User: The target is a GAF domain-containing protein from Clostridium: MKVFNDLREKLKEIIEIDELAYLTVKDEAEAFAFYKADTELFSLEDWQKFHKVEYPTIIKNIPVLVDLVSNKRYVAVEDVFKLNPPQKEFQVLNIHSIYLLPVIDDDKVVGFVDIAYIGKHYKIDKETLDKIQEIINGCKDEIIKTVKMYNN

The starting design is a 71-residue minibinder: SEEIEELEEELRILADILYKLNKLRNALLRIAKKSGNSEEVKEAIKIVDELAEEVWEEFLKVWAKIKKLKQ

Backbone model:
């Protein structure tokens, strides 16, 4: 899990971080909570239970994830209240802004970084999102290796 | 417009209620884990889930109204 802790600390140099998570993607169809830093708002255990029991992450049912997987580009949601259609889980979790950045291997989305802002809106412009994506891409091999080692 | 602003405030209120219902649900699950899963706790969780669904349905109605007004 060191790669994700290091990623979180590196990103804190250029943006505010409330919640940062990593989800693995299977067959571009389903996502699984793999990493989240423990915060006062969410522990990793609470996050995994939320996505296992209450809000299973079936990509075809989640428009922002369909967009992410289909276009293989980050999805920026500065204001979740403007989503069409709205996403229930964002309201339930008090998320106001959220940014989804893919990890692509062999032309497929194999996972994504989830940067969420709880109870506040936070704007990340395109230039900064491009930099964040570059940082994530630089960690790609280590991320994939870590996921494989943990799942074995 | 004043109507749109009122509806947007209503959306924020409904979202806050959904958030608070989720926090209450999580607290009930922790109680069930620590003290046994009594029928009273199970019924309380069921009521929370029913309320959350009703609030979500109202959220979608308000959202659709805002969307129509902005067209």
């Amino acid at each position: 899990m060191k790669v994700f802790n290091d990623l979180r600390e590196k990103l804190k140099e250029i943006i505010e971080i409330d919640e940062l998570a990593y989800l693995t993607v299977k067959d571009e169809a389903e996502a699984f909570a793999f990493y989240k830093a423990d915060t006062e708002l969410f522990s990793l255990e609470d996050w995994q239970k939320f996505h296992k029991v209450e809000y299973p992450t079936i990509i075809k049912n989640i428009p922002v994830l369909v967009d992410l997987v289909s276009n293989k580009r980050y999805v920026a949601v500065e204001d979740v209240f403007k989503l069409n259609p709205p996403q229930k889980e964002f309201q339930v979790l008090n998320i106001h802004s959220i940014y989804l950045l893919p990890v692509i291997d062999d032309d497929k989305v194999v996972g994504f970084v989830d940067i969420a802002y709880i109870g506040k809106h936070y704007k990340i412009d395109k230039e900064t999102l491009d930099k964040i994506q570059e940082i994530i891409n630089g960690c790609k091999d280590e991320i994939i290796k870590t996921v494989k080692m943990y799942n074995n | 417009s004043e109507e749109i602003e009122e509806l947007e405030e209503e959306l924020r209120i409904l979202a806050d209620i959904l958030y608070k219902l989720n926090k209450l649900r999580n607290a009930l699950l922790r109680i069930a884990k620590k003290s046994g899963n009594s029928e009273e706790v199970k019924e309380a969780i069921k009521i929370v889930d029913e309320l959350a669904e009703e609030v979500w349905e109202e959220f979608l109605k308000v959202w659709a109204k805002i969307k129509k007004l902005k067209q």

Where do they meet?

Model: Two binder helices cover a site that includes the target's hydrophobic Phe81, Pro86, Val92 and Leu93, along with charged residues such as Glu54 and Lys88. Every structure and binding effect described here is computed, not measured. Each binder mutant is compared with the reference, the best design so far.

User: What happens with L11V, N22D, W56Y and F59E?

Model: Leu11 grazes target Phe81, Asn22 meets target Val92, and Trp56 and Phe59 together cover target Phe81, Pro86, Lys88 and Gln91. The predicted loss is large, with no reliable pose. Putting a charge against hydrophobic surface at position 59 may contribute.

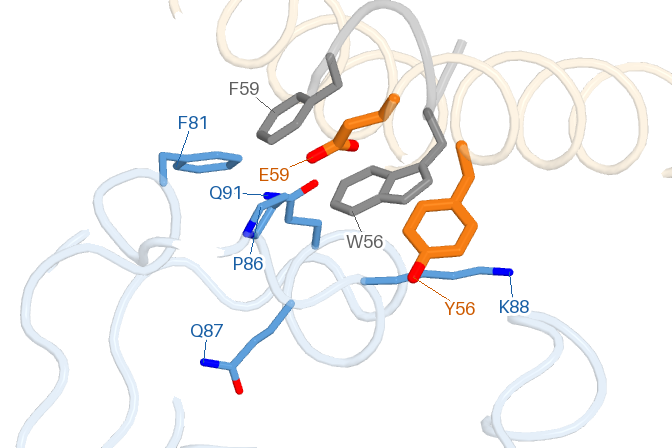
W56Y and F59E near target Phe81, Pro86 and Lys88, with old side chains gray, new ones orange and target residues blue. Here and below, any dashes link polar atoms that lie close in one sampled model; a bond that most other predictions lack is treated as absent in the text.

User: And Y19L, F59I, L60F and W63F?

Model: Tyr19 lies against target Leu93 and Asn94. The other three surround target Pro86, and Trp63 hydrogen-bonds to the backbone of target Leu83. This mutant is predicted to impair binding severely and cannot be placed confidently. Phenylalanine cannot make that bond, one possible cause among several.

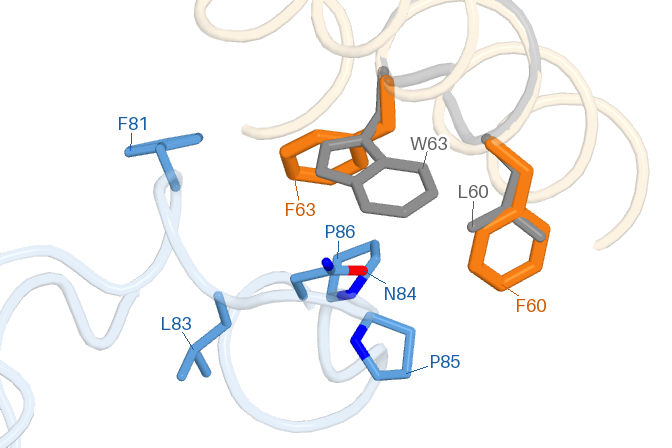
W63F and L60F, overlaid on the reference pose, near target Leu83 and Pro86.

User: What about Y19I, R25N, R30V and F59H?

Model: Besides changing Tyr19 and Phe59, this replaces Arg25, which forms a salt bridge with target Glu54, and Arg30, which has no stable partner. A large loss is predicted, and the pose is uncertain. Both packing and charge pairing may suffer.

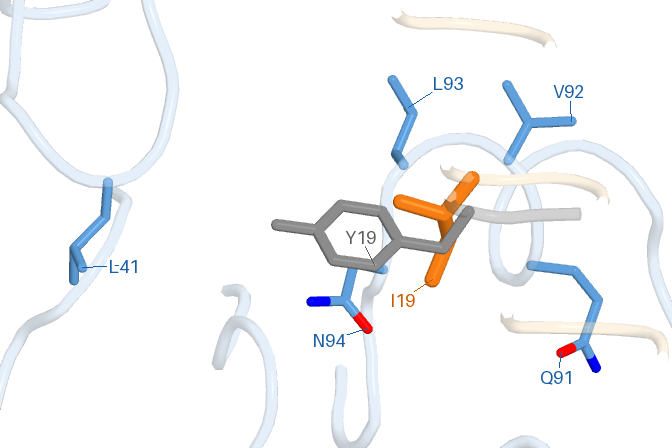
Y19I beside target Leu93 and Asn94.

User: What do Y19L and F59V do together?

Model: Tyr19 covers target Leu93 and Asn94, while Phe59 covers target Phe81, Pro86 and Gln91. Predicted binding falls sharply, with no dependable pose. Valine may be too short to span the phenylalanine's patch, though neither substitution is isolated.

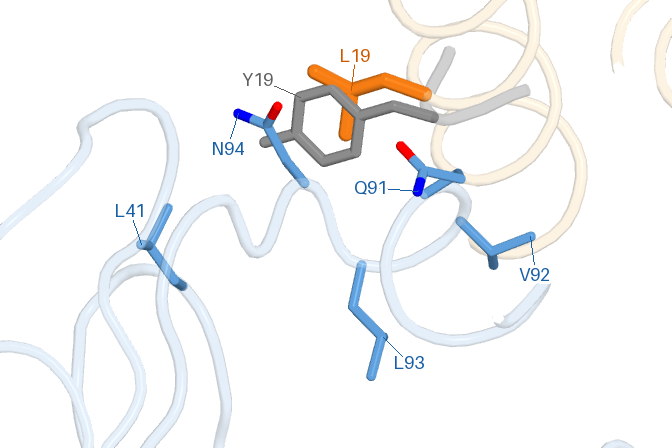
Y19L, overlaid on the reference pose, beside target Leu93 and Asn94.

User: How about R25E, L29A, L60I and W63R?

Model: Arg25 pairs with target Glu54, Leu29 brushes target Lys49, and Leu60 and Trp63 meet the target's Pro86 loop. The result is a predicted loss. Glu25 pairs with target Lys49 instead, and Ala29 has no lasting contact. Ile60 and Arg63 still reach target Pro86, and Arg63 keeps the backbone bond but covers less of the loop. Reduced packing may contribute.

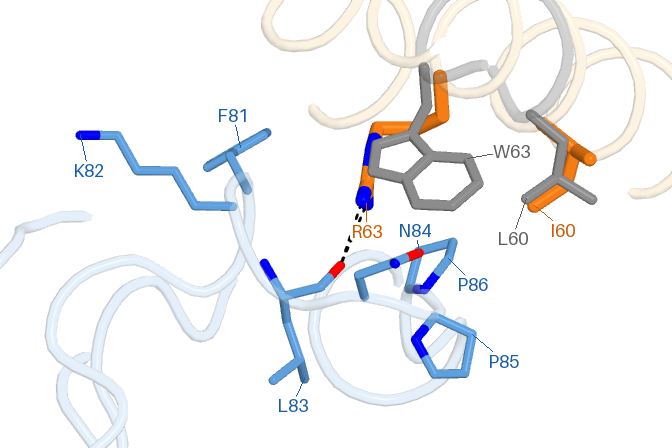
W63R and L60I along the target loop from Leu83 to Pro86.

User: And R12Y with A15N?

Model: Both original residues touch target Phe81, and Ala15 also meets target Gln91. This brings a large predicted gain and becomes the reference. Those contacts persist, while Tyr12 adds target His96 and His121, and Asn15 hydrogen-bonds to target Asn94. Binder Leu11, Leu18 and Trp56 also gain packing. A broad ring and a short amide plausibly suit this partly aromatic, partly polar patch, though their contributions cannot be separated.

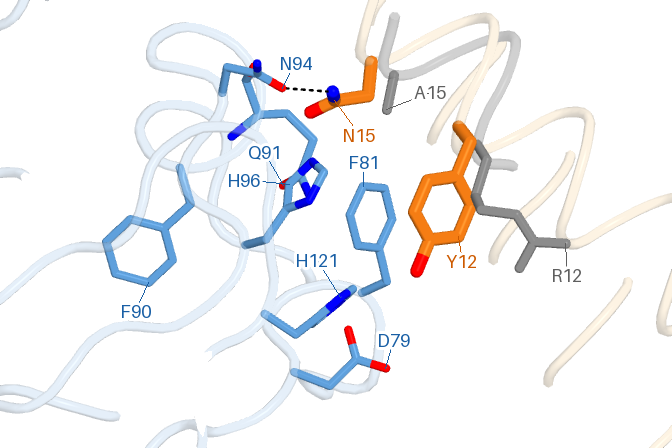
A15N and R12Y among target Phe81, Asn94, His96 and His121.

User: What follows from K33N and W56Y?

Model: Lys33 forms a salt bridge with target Glu45, and Trp56 spans target Pro86, Lys88 and Gln91. The pair is predicted to impair binding greatly. The bridge disappears and Tyr56 retains only target Lys88, suggesting that the charge, the larger ring or both matter.

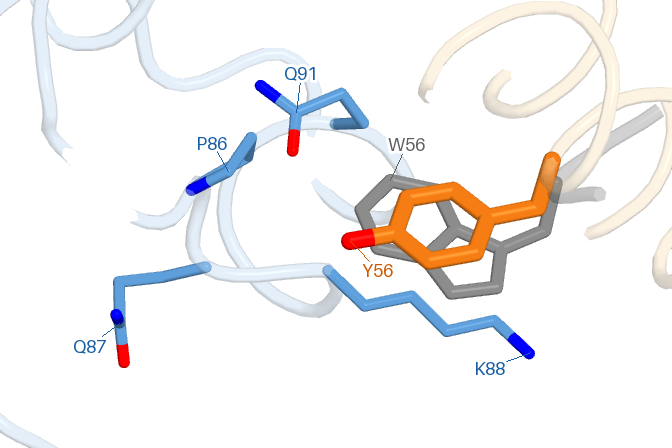
W56Y near target Pro86, Lys88 and Gln91.

User: What about Y19F and N26M?

Model: Tyr19 rests on target Leu93 and Asn94, while Asn26 has no regular partner. Predicted binding is essentially unchanged, so the reference stays. Phe19 keeps both contacts and adds target Leu41, and Met26 reaches target Asp46. The tyrosine hydroxyl appears dispensable.

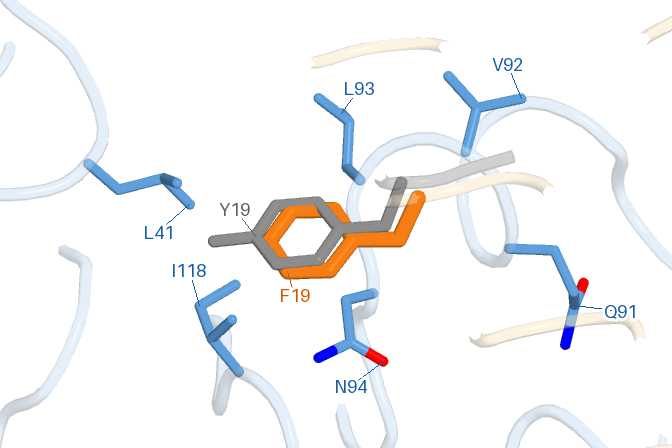
Y19F near target Leu41, Leu93 and Asn94.

User: And N15Q with D16E?

Model: Asn15 hydrogen-bonds to target Asn94, while Asp16 makes no consistent contact. The predicted loss is large. Glu16 remains unengaged, and Gln15 trades that bond for bonds to target Gln91, His96 and the Ile95 backbone. These contacts do not readily explain the loss.

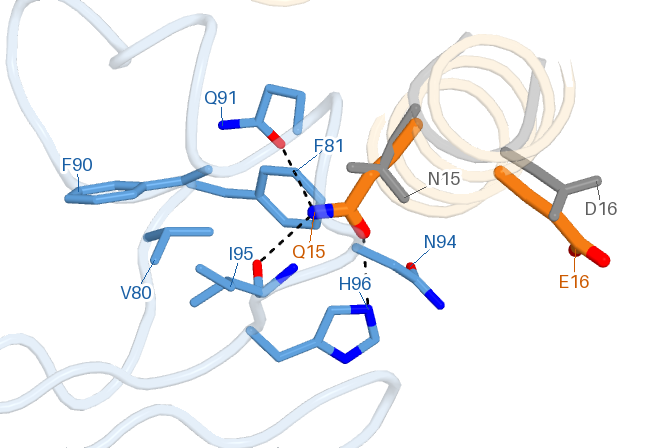
N15Q and D16E near target Gln91, Asn94, Ile95 and His96.

User: How do Y12E, N15S, Y19F and I47K fare?

Model: Tyr12, Asn15 and Tyr19 line the patch around target Phe81 and Asn94, whereas Ile47 has no steady partner. Together they are predicted to impair binding. Glu12 misses both target histidines, and Ser15 bonds to target Gln91 instead of Asn94. Phe19 keeps its packing and Lys47 stays unengaged, so positions 12 and 15 are the likelier causes.

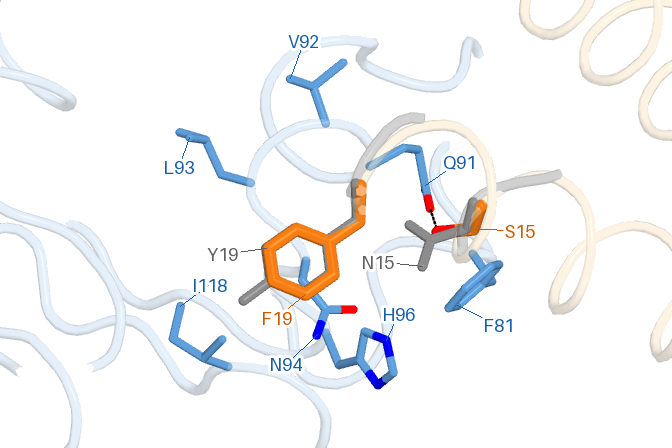
Y19F and N15S near target Gln91, Leu93 and Asn94.

User: What about Y19L with N26H?

Model: Tyr19 contacts target Leu93 and Asn94, and Asn26 is free. A large predicted loss follows. Leu19 keeps only target Asn94, His26 finds no partner, and binder Arg30 loses a salt bridge to target Asp46. Either missing contact could contribute.

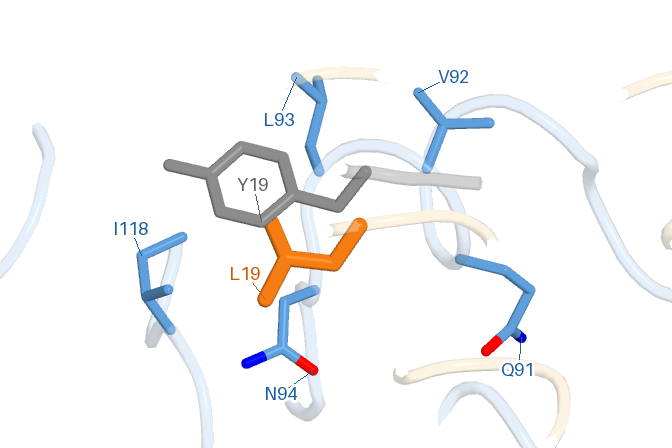
Y19L next to target Leu93 and Asn94.

User: And Y12I, N15M, K33V and K67R?

Model: Tyr12 and Asn15 engage the target's Phe81 patch, Lys33 pairs with target Glu45, and Lys67 hydrogen-bonds to target Asn84. Binding is predicted to be much weaker, and no trustworthy pose emerges. Removing a ring, an amide and a charge together probably sacrifices several attachments.

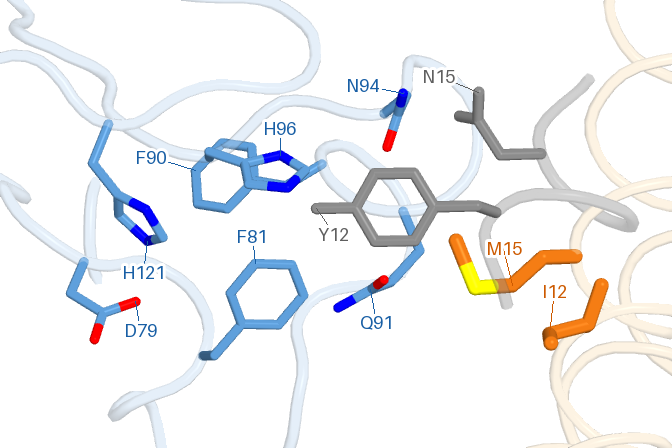
N15M and Y12I near target Phe81, Asn94 and His96.

User: What do F59R and K67R do?

Model: Phe59 sits against target Phe81, Pro86 and Gln91, and Lys67 bonds to target Asn84. This gives a large predicted loss, with placement unresolved. Burying a charge at position 59 seems the likelier problem, although K67R is never tested alone.

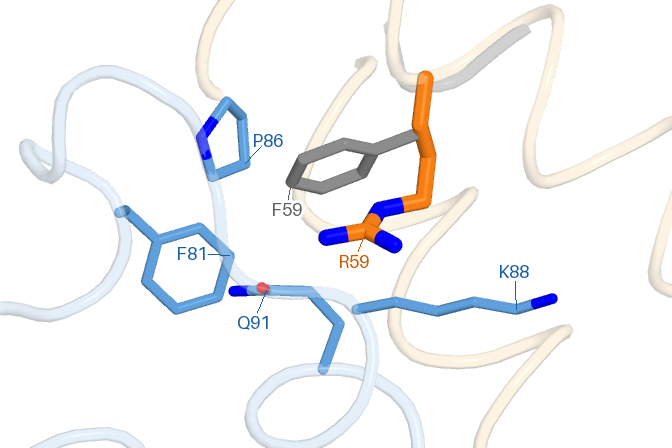
F59R, overlaid on the reference pose, near target Phe81, Pro86 and Gln91.

User: How about L29W, D49R, W63H and K70E?

Model: Leu29 touches target Lys49, Trp63 holds the target loop from Leu83 to Pro86, and Asp49 and Lys70 lack stable partners. The mutant is predicted to improve binding and becomes the reference. Trp29 keeps target Lys49 and hydrogen-bonds to target Glu54, with which Arg49 forms a salt bridge. His63 preserves the backbone bond to target Leu83, while Glu70 only skims target Lys82. Better pairing around that target glutamate is a plausible reason, but no substitution earns sole credit.

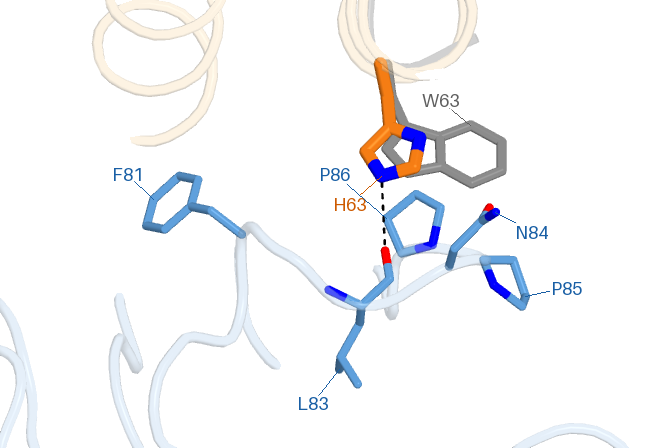
W63H beside target Leu83, Asn84 and Pro86.

User: And N15R with Y19S?

Model: Asn15 bonds to target Asn94, and Tyr19 covers target Leu93 and Asn94. A loss is predicted. Arg15 bonds to target His96 instead, Ser19 retains only target Asn94, and binder Tyr12 and Trp29 lose, respectively, packing with target His121 and the bond to target Glu54. The long arginine may disturb the fit.

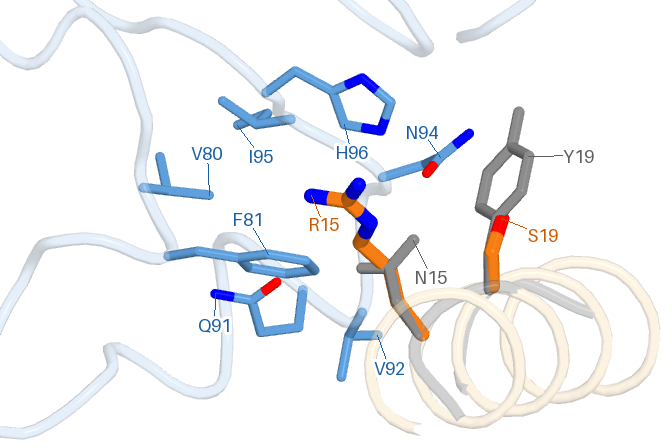
N15R and Y19S near target Phe81, Asn94 and His96.

User: What happens with R25L and N26F?

Model: Arg25 pairs with target Glu54, and Asn26 now touches target Asp46. Predicted binding holds about level, leaving the reference in place. Leu25 still touches target Glu54, while Phe26 meets target Phe42, Asp46 and Phe50. Added aromatic packing may offset the lost salt bridge and a lost hydrogen bond from binder Trp29.

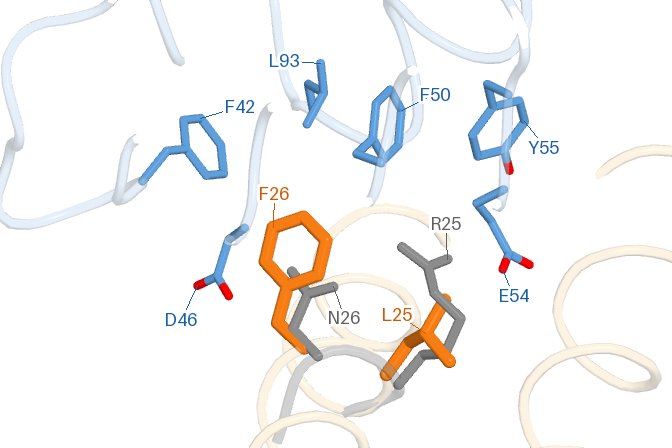
N26F and R25L near target Phe42, Asp46, Phe50 and Glu54.

User: And Y19V with A52T?

Model: Tyr19 meets target Leu93 and Asn94, while Ala52 has no persistent contact. Little change is predicted, and the reference stands. Val19 keeps only target Asn94, and Thr52 grazes target Tyr55 and Val92. A ring at position 19 therefore seems unnecessary here, which cautions against blaming earlier losses on its removal alone.

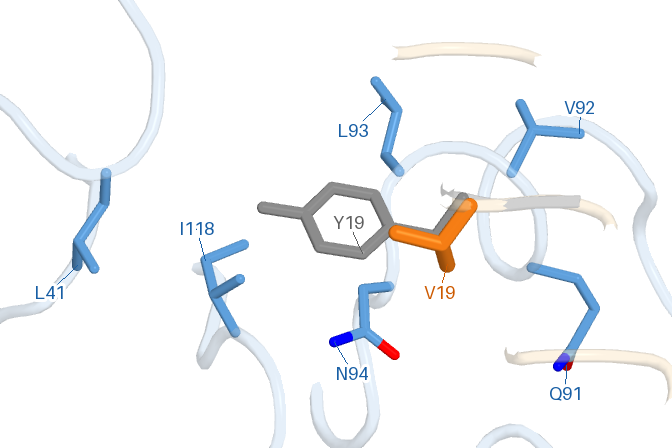
Y19V near target Leu93 and Asn94.

User: Which design is best overall?

Model: The one carrying R12Y, A15N, L29W, D49R, W63H and K70E, with a confidently modelled interface and a large predicted gain over the start: SEEIEELEEELYILNDILYKLNKLRNALWRIAKKSGNSEEVKEAIKIVRELAEEVWEEFLKVHAKIKKLEQ

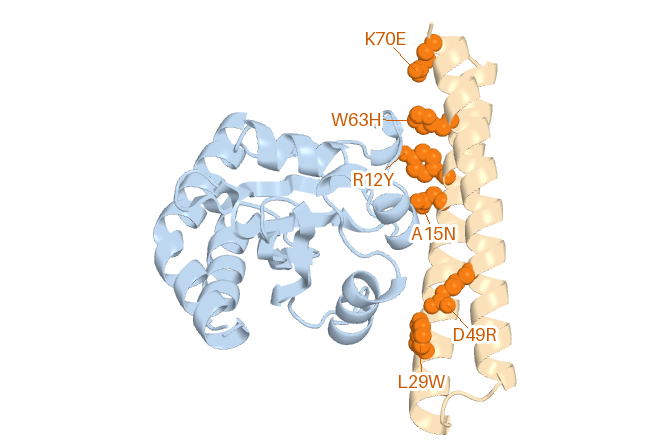
The final complex, with the target pale blue, the binder pale orange and side chains that differ from the start as orange spheres.

User: What does this target want from a binder?

Model: On the binder's first helix, the predictions favor an aromatic Tyr12 against target Phe81, His96 and His121, together with the short amide of Asn15 bonding to target Asn94. On the second, they favor large rings at Trp56 and Phe59 around target Pro86 and Gln91, and a hydrogen-bonding ring at position 63 for the backbone of target Leu83. Donors and positive charges suit the acidic patch: binder Arg25, Trp29 and Arg49 meet target Glu54, while binder Arg30 and Lys33 pair with target Asp46 and Glu45.

Binder positions 19, 25 and 26 tolerate some alternatives, depending on the accompanying substitutions. The predictions argue against replacing Phe59, shrinking Trp56, lengthening Asn15 or removing the Tyr12 ring, though each warning rests on mutants with several substitutions.